# Substitutions in a minibinder against a carrier domain

The starting design is an 85-residue helical minibinder that rests mainly its first and third helices against a carrier domain-containing protein from Pseudomonadota. All structures and outcomes here are inferred from computed models rather than measured.

Starting design: SRSPEELKEEARRRFREARDEFLEAVEREDLEEAARRFRRRLLEIAERYRETPIAPYIRRYADSIYTVIVDRARRYLEEAARRRQ

Target: MSARELWLKQALSELLEVDAAQISVTQTFAEQGVDSLIGLRLTRKLEDALGVEVDLEWLFDHPSIHALAQFLDSRFGALDATPSRMDHQRRIDA

The two are predicted to dock like this:
């Protein structure tokens, strides 16, 4: 279980007021009782804890803890490292 | 005149402002009025930024908010009844 999966599991446990052991990382948010209100609270919790702005569509496009955690790891590692690092490296070399 | 990314970021900012106001209003227990106001604000944001890819997601939240109200009220009444048992 990744660090992001564990964090999301704990966050949902708090929001749904259930034991973290009851939270599945593979079931969808909707299957586990995450409605629109809980989803809004989760986006704010994510923004506060991760220090990044969370797009509203991410919960719809990645609708489980596992999928969302993989997306967050991929997006900030893959996208930020490739285009941003190449741009910064070119400016430093020039 | 603004770039697509600038419009998208502005829409996200306005959504977050509306979200935070709604979440505060829910804590004060006027849930239906808070939800109605939130839905109105979300539809206004979605229309203003309708060319952005985030607008359909904002509309989806606006459409679902009254369903959430009914579900939450029912669950609260069921939880209260269970605790009285």

The binder covers the target's hydrophobic L37, L40, L56 and F60, and meets charged target residues around them. Each mutant is built on and compared with the reference, the best design so far.

## 1. R60Y

Binder R60, in helix 3, lies against target F60. How does R60Y compare with the starting design in predicted affinity?

Result: It is predicted to outperform it by far, and becomes the reference. Y60 also touches target F60, so the gain probably comes from a better fit between two aromatic rings.

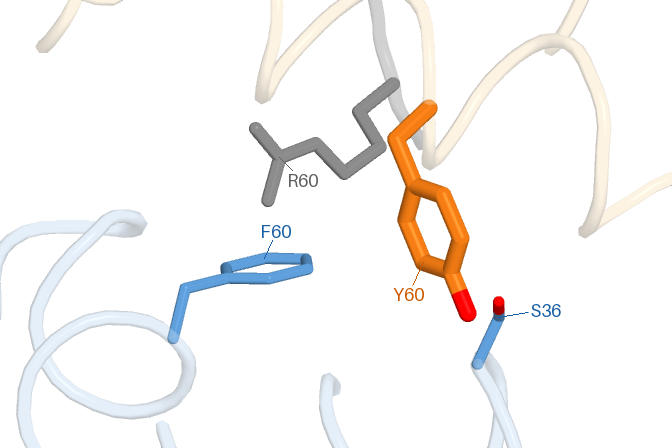
R60Y beside target S36 and F60, with the old side chain gray, the new one orange and target residues blue. Each close-up shows one of several predicted models, with close polar atoms joined by dashes; only those that persist from model to model count as bonds in the text.

## 2. R19H

Binder R19, in helix 1, touches target L40 and R44, hydrogen-bonds to T43 and forms a salt bridge with E47. For predicted binding, is R19H an upgrade or a downgrade?

Result: A large downgrade. The mutant cannot be placed reliably on the target, so its contacts are unknown. Histidine, shorter and mostly uncharged, probably cannot replace the salt bridge.

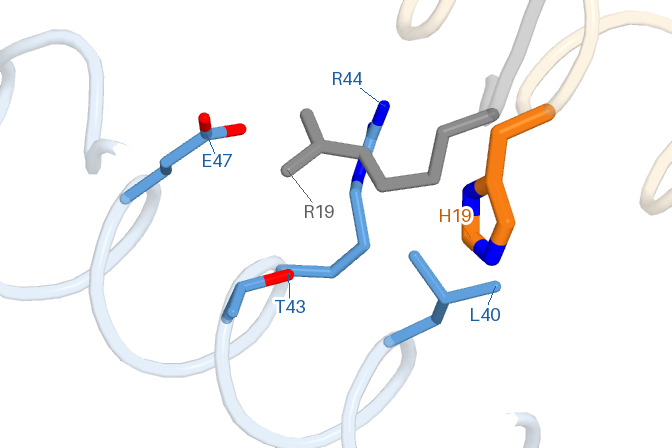
R19H with target L40, T43, R44 and E47.

## 3. P53R/E79R

Neither binder P53, in a loop, nor E79, in helix 3, touches the target consistently. Is the target expected to be bound less tightly after P53R/E79R?

Result: Yes, less tightly. R53 pairs with target E57 and R79 finds no steady partner, while binder R19 loses its hydrogen bond to target T43. This mutant cannot show which substitution is responsible.

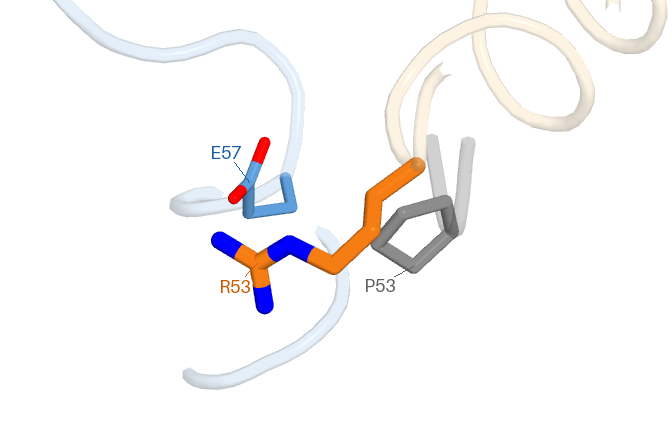
P53R with target E57.

## 4. R19A/F38Y

Binder R19 reaches target L40, T43, R44 and E47, and binder F38, in helix 2, rests on L40. Does R19A/F38Y compromise predicted binding?

Result: Yes, severely. A19 keeps only target L40, which Y38 merely grazes. Losing arginine's polar contacts is a plausible cause, although the tyrosine may contribute.

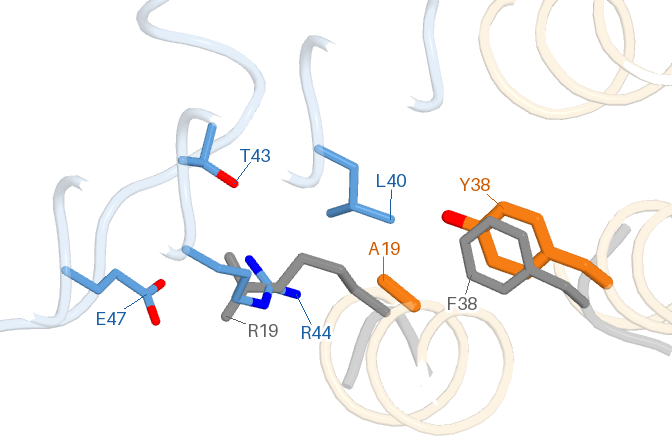
R19A/F38Y with target L40, T43, R44 and E47.

## 5. R19Q

R19Q puts a neutral amide where binder R19 pairs with target E47. Is the mutant predicted to bind better?

Result: No, far worse. Q19 touches target L40 and hydrogen-bonds to R44, but the salt bridge is gone. Together, the three replacements suggest that this position needs both reach and positive charge.

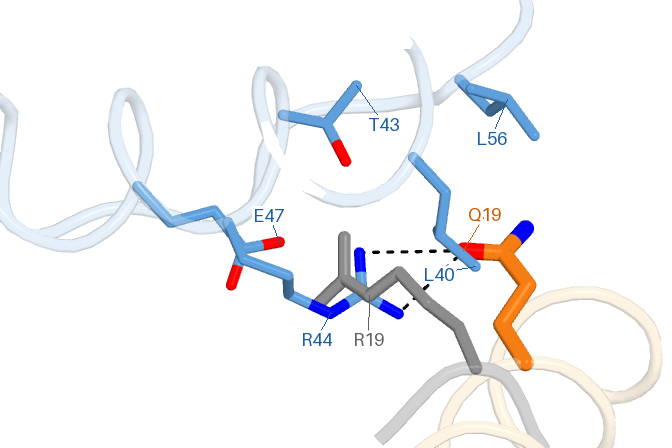
R19Q with target L40, T43, R44, E47 and L56.

## 6. Y60R/I65F

In binder helix 3, Y60 meets target F60, and I65 sits against target S36 and L37. How does Y60R/I65F compare with the reference in predicted affinity?

Result: It falls far short. R60 makes no lasting contact, while F65 adds target L40 to its neighbours. Undoing the favorable R60Y probably hurts, but the share due to F65 cannot be separated here.

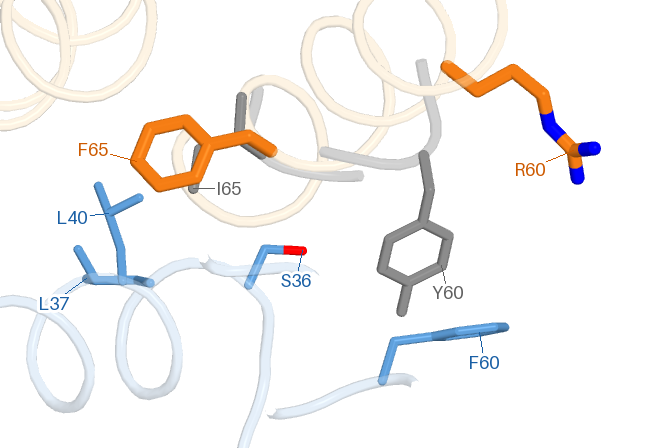
Y60R/I65F with target S36, L37, L40 and F60.

## 7. I58Q

Binder I58, in helix 3, lies against target L56. Is I58Q an upgrade or a downgrade for modelled binding?

Result: A steep downgrade, with no dependable model of the complex. A polar amide is probably a poor partner for the target's leucine.

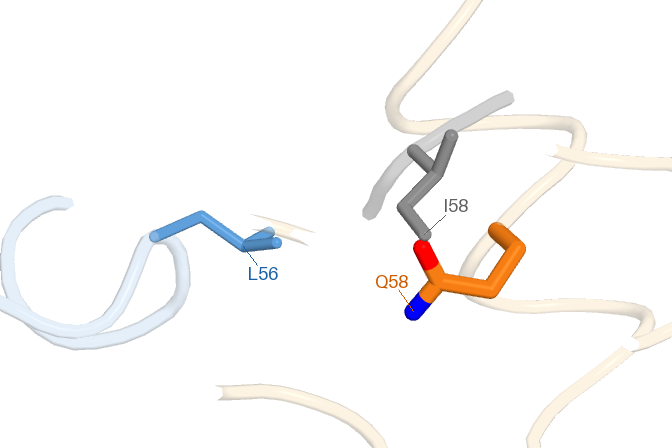
I58Q laid onto the earlier design's pose, with target L56.

## 8. F22Y

In the reference, binder F22 in helix 1 contacts target L40. Does the model have the target bound less tightly after F22Y?

Result: Yes, less tightly. Y22 touches target L37 and L40, but binder I65 loses its contact with L37. The added hydroxyl may disturb this hydrophobic cluster.

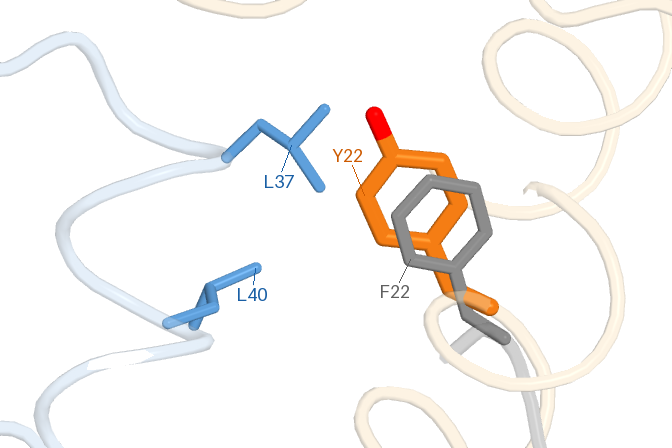
F22Y with target L37 and L40.

## 9. I65E

I65E places an acid where binder I65 meets target S36 and L37. Does it compromise predicted binding?

Result: Yes, greatly. E65 hydrogen-bonds to target S36 but gives up L37, and binder S64 loses its own bond to S36. The new bond probably cannot repay putting a charge in place of a hydrophobic contact.

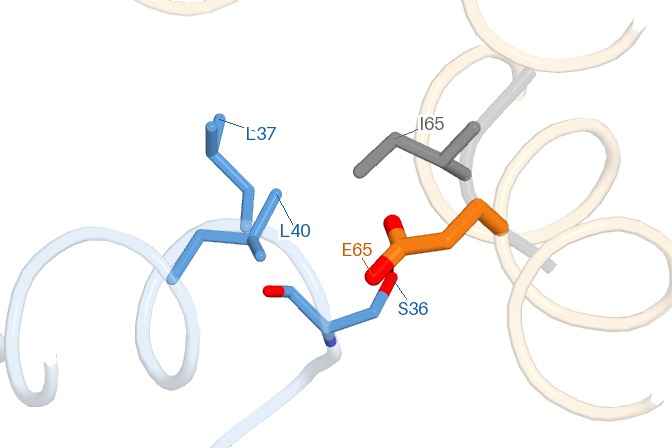
I65E with target S36, L37 and L40.

## 10. Y60W/S64T

Binder Y60 rests on target F60, and binder S64, a helical turn away, hydrogen-bonds to target S36. Is binding predicted to be better with Y60W/S64T?

Result: Yes, better, and this mutant becomes the reference. W60 spans target F60 and S36, while T64 keeps the hydrogen bond. The larger ring may cover more surface and threonine may steady the hydroxyl, but neither is tested alone.

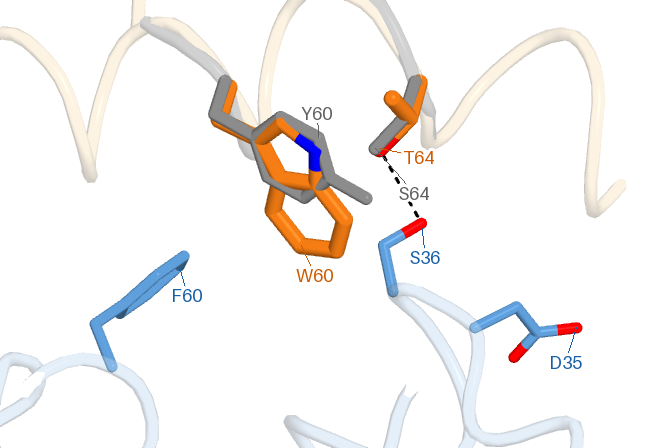
Y60W/S64T with target D35, S36 and F60, the old binder laid onto the new pose.

## 11. P53R

Binder P53 has no regular partner on the target. How does P53R alone compare with the new reference in predicted affinity?

Result: It falls short. R53 forms salt bridges with target E57 and D61. Binder K8 and R16 gain bridges too, while binder R12 loses its bridge to E57. Proline may shape the loop in a way that extra charge pairs cannot make up for.

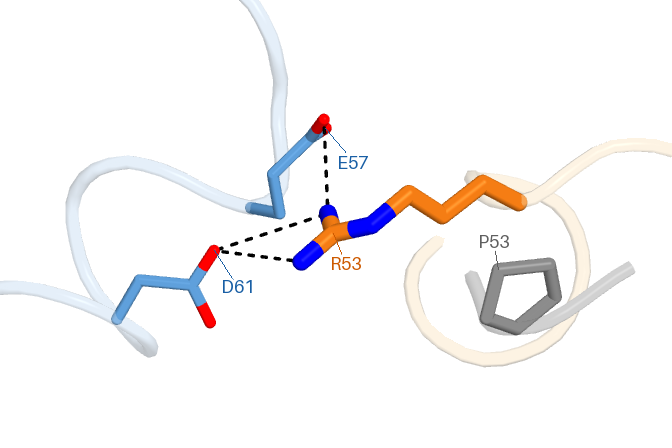
P53R with target E57 and D61.

## 12. P53R/E79R

This pair again replaces two binder residues without steady target contacts, now alongside W60 and T64. Is it a predicted upgrade or downgrade?

Result: A large downgrade. R53 again bridges to target E57 and D61, and R79 has no consistent partner. The contacts do not explain why this fares worse than P53R alone.

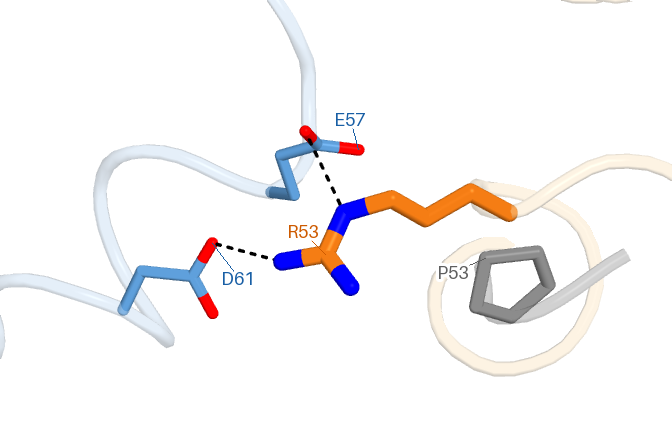
P53R in the double mutant, with target E57 and D61.

## 13. T64V/V68I

In binder helix 3, T64 hydrogen-bonds to target S36, and V68 touches target D35. Should looser binding be expected after T64V/V68I?

Result: Yes, the prediction is much looser. I68 still touches target D35, but V64 holds no steady contact. Valine resembles threonine in shape but lacks its hydroxyl, so the lost bond is a likely cause, though I68 may share the blame.

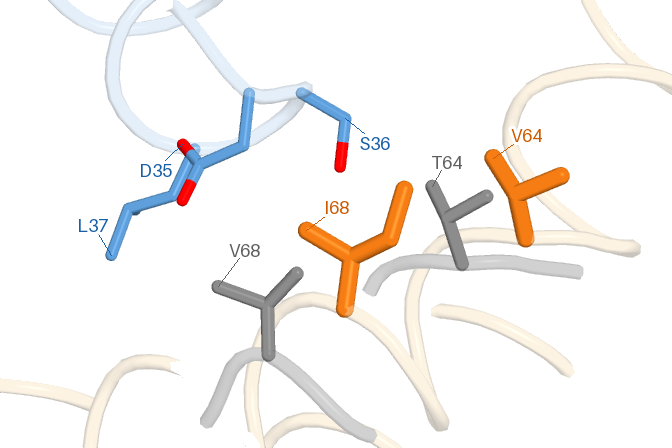
T64V/V68I with target D35, S36 and L37.

## 14. R12I/P53R

Binder R12, in helix 1, forms salt bridges with target D55 and E57, while binder P53 has no steady partner. Does R12I/P53R compromise modelled binding?

Result: Yes, it does. I12 lies against target E53 and D55, R53 pairs with target E57, and binder K8 bridges to D55 and E57. Losing either the arginine or the proline could account for the decline.

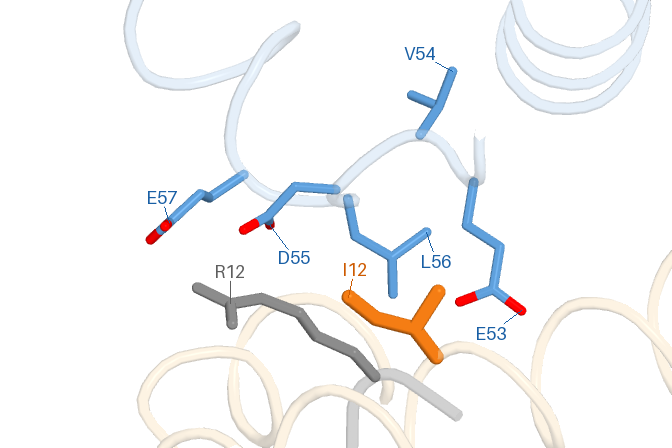
R12I in the double mutant, with target E53, V54, D55, L56 and E57.

## 15. R12I

Here only binder R12, the partner of target D55 and E57, changes. Is binding predicted to be better with R12I?

Result: No, worse. I12 touches only target E53, and binder K8 takes over the salt bridges. A hydrophobic side chain seems less suited than arginine to this acidic loop.

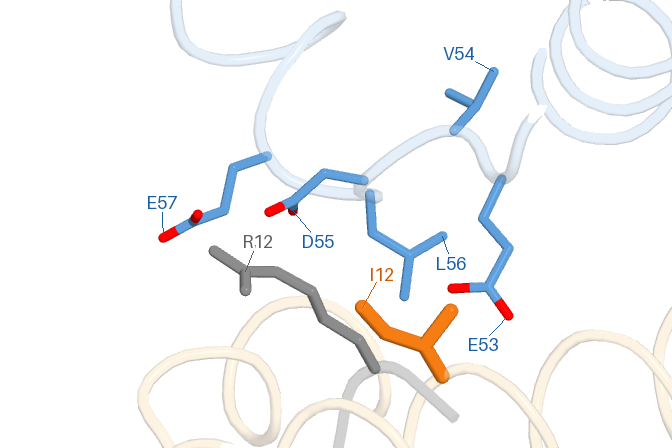
R12I with target E53, V54, D55, L56 and E57.

## 16. E79R

Binder E79 lies late in helix 3, outside the interface. How does E79R alone compare with the reference in predicted affinity?

Result: It matches the reference closely and is not carried forward. R79 also stays clear of the target, which probably explains why reversing the charge matters little here.

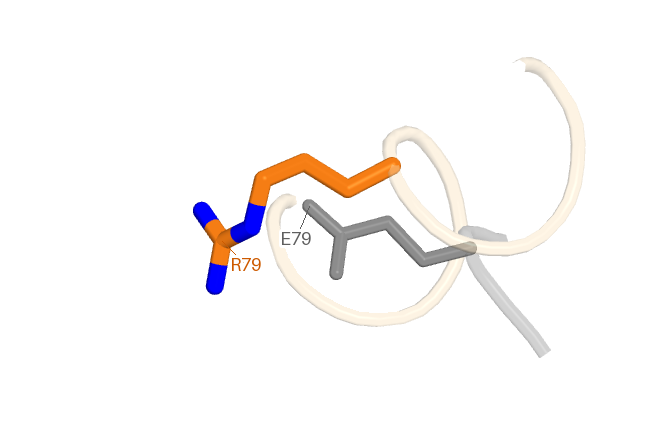
E79R, the old binder laid onto the new pose, with no target residue near enough to draw.

## 17. I65F

Binder I65 nestles against target S36 and L37. For predicted binding, is I65F alone an upgrade or a downgrade?

Result: A large downgrade. F65 keeps both neighbours and adds target L40, so the contacts alone do not explain it. Taken with I65E, this suggests that the site needs isoleucine's size and shape as well as its hydrophobicity.

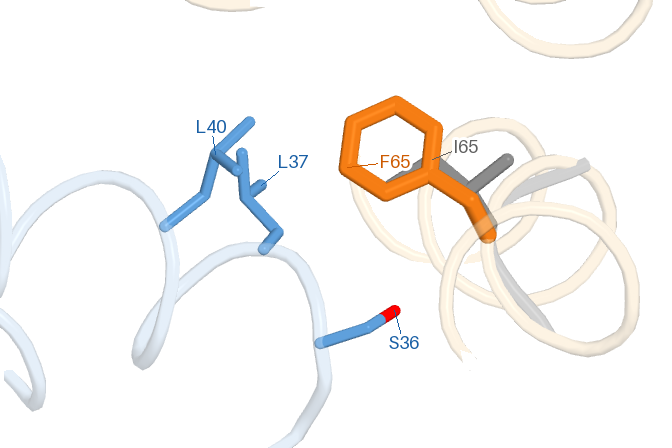
I65F with target S36, L37 and L40.

## What this target wants from a binder

The best design is mutant 10, which carries R60W/S64T relative to the start. It is predicted to bind far better than the starting design, with a confidently modelled interface.

Final design: SRSPEELKEEARRRFREARDEFLEAVEREDLEEAARRFRRRLLEIAERYRETPIAPYIRWYADTIYTVIVDRARRYLEEAARRRQ

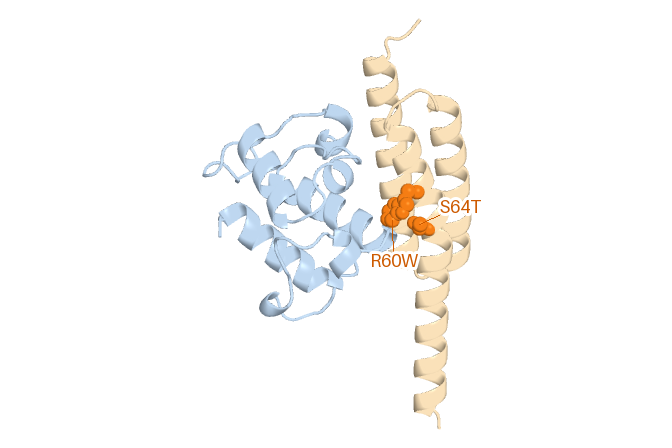
The final complex, with the target pale blue, the binder pale orange and the substituted W60 and T64 as orange spheres.

The predictions favor a large aromatic residue at binder position 60, against target F60, and a small hydroxyl-bearing residue at 64, bonded to target S36. They also favor keeping the binder's hydrophobic contacts as they are: I58 on target L56, I65 on target L37 and F22 on target L40. Around that patch they favor arginines, with binder R19 reaching target E47 and binder R12 facing target D55 and E57.

The predictions disfavor shorter or neutral replacements for those arginines, added polarity at binder positions 22, 58 and 65, a bulky ring at 65, and arginine in place of the loop's P53. Extra contacts are no guarantee, since several mutants gain salt bridges or hydrophobic neighbours and are still predicted to bind less well.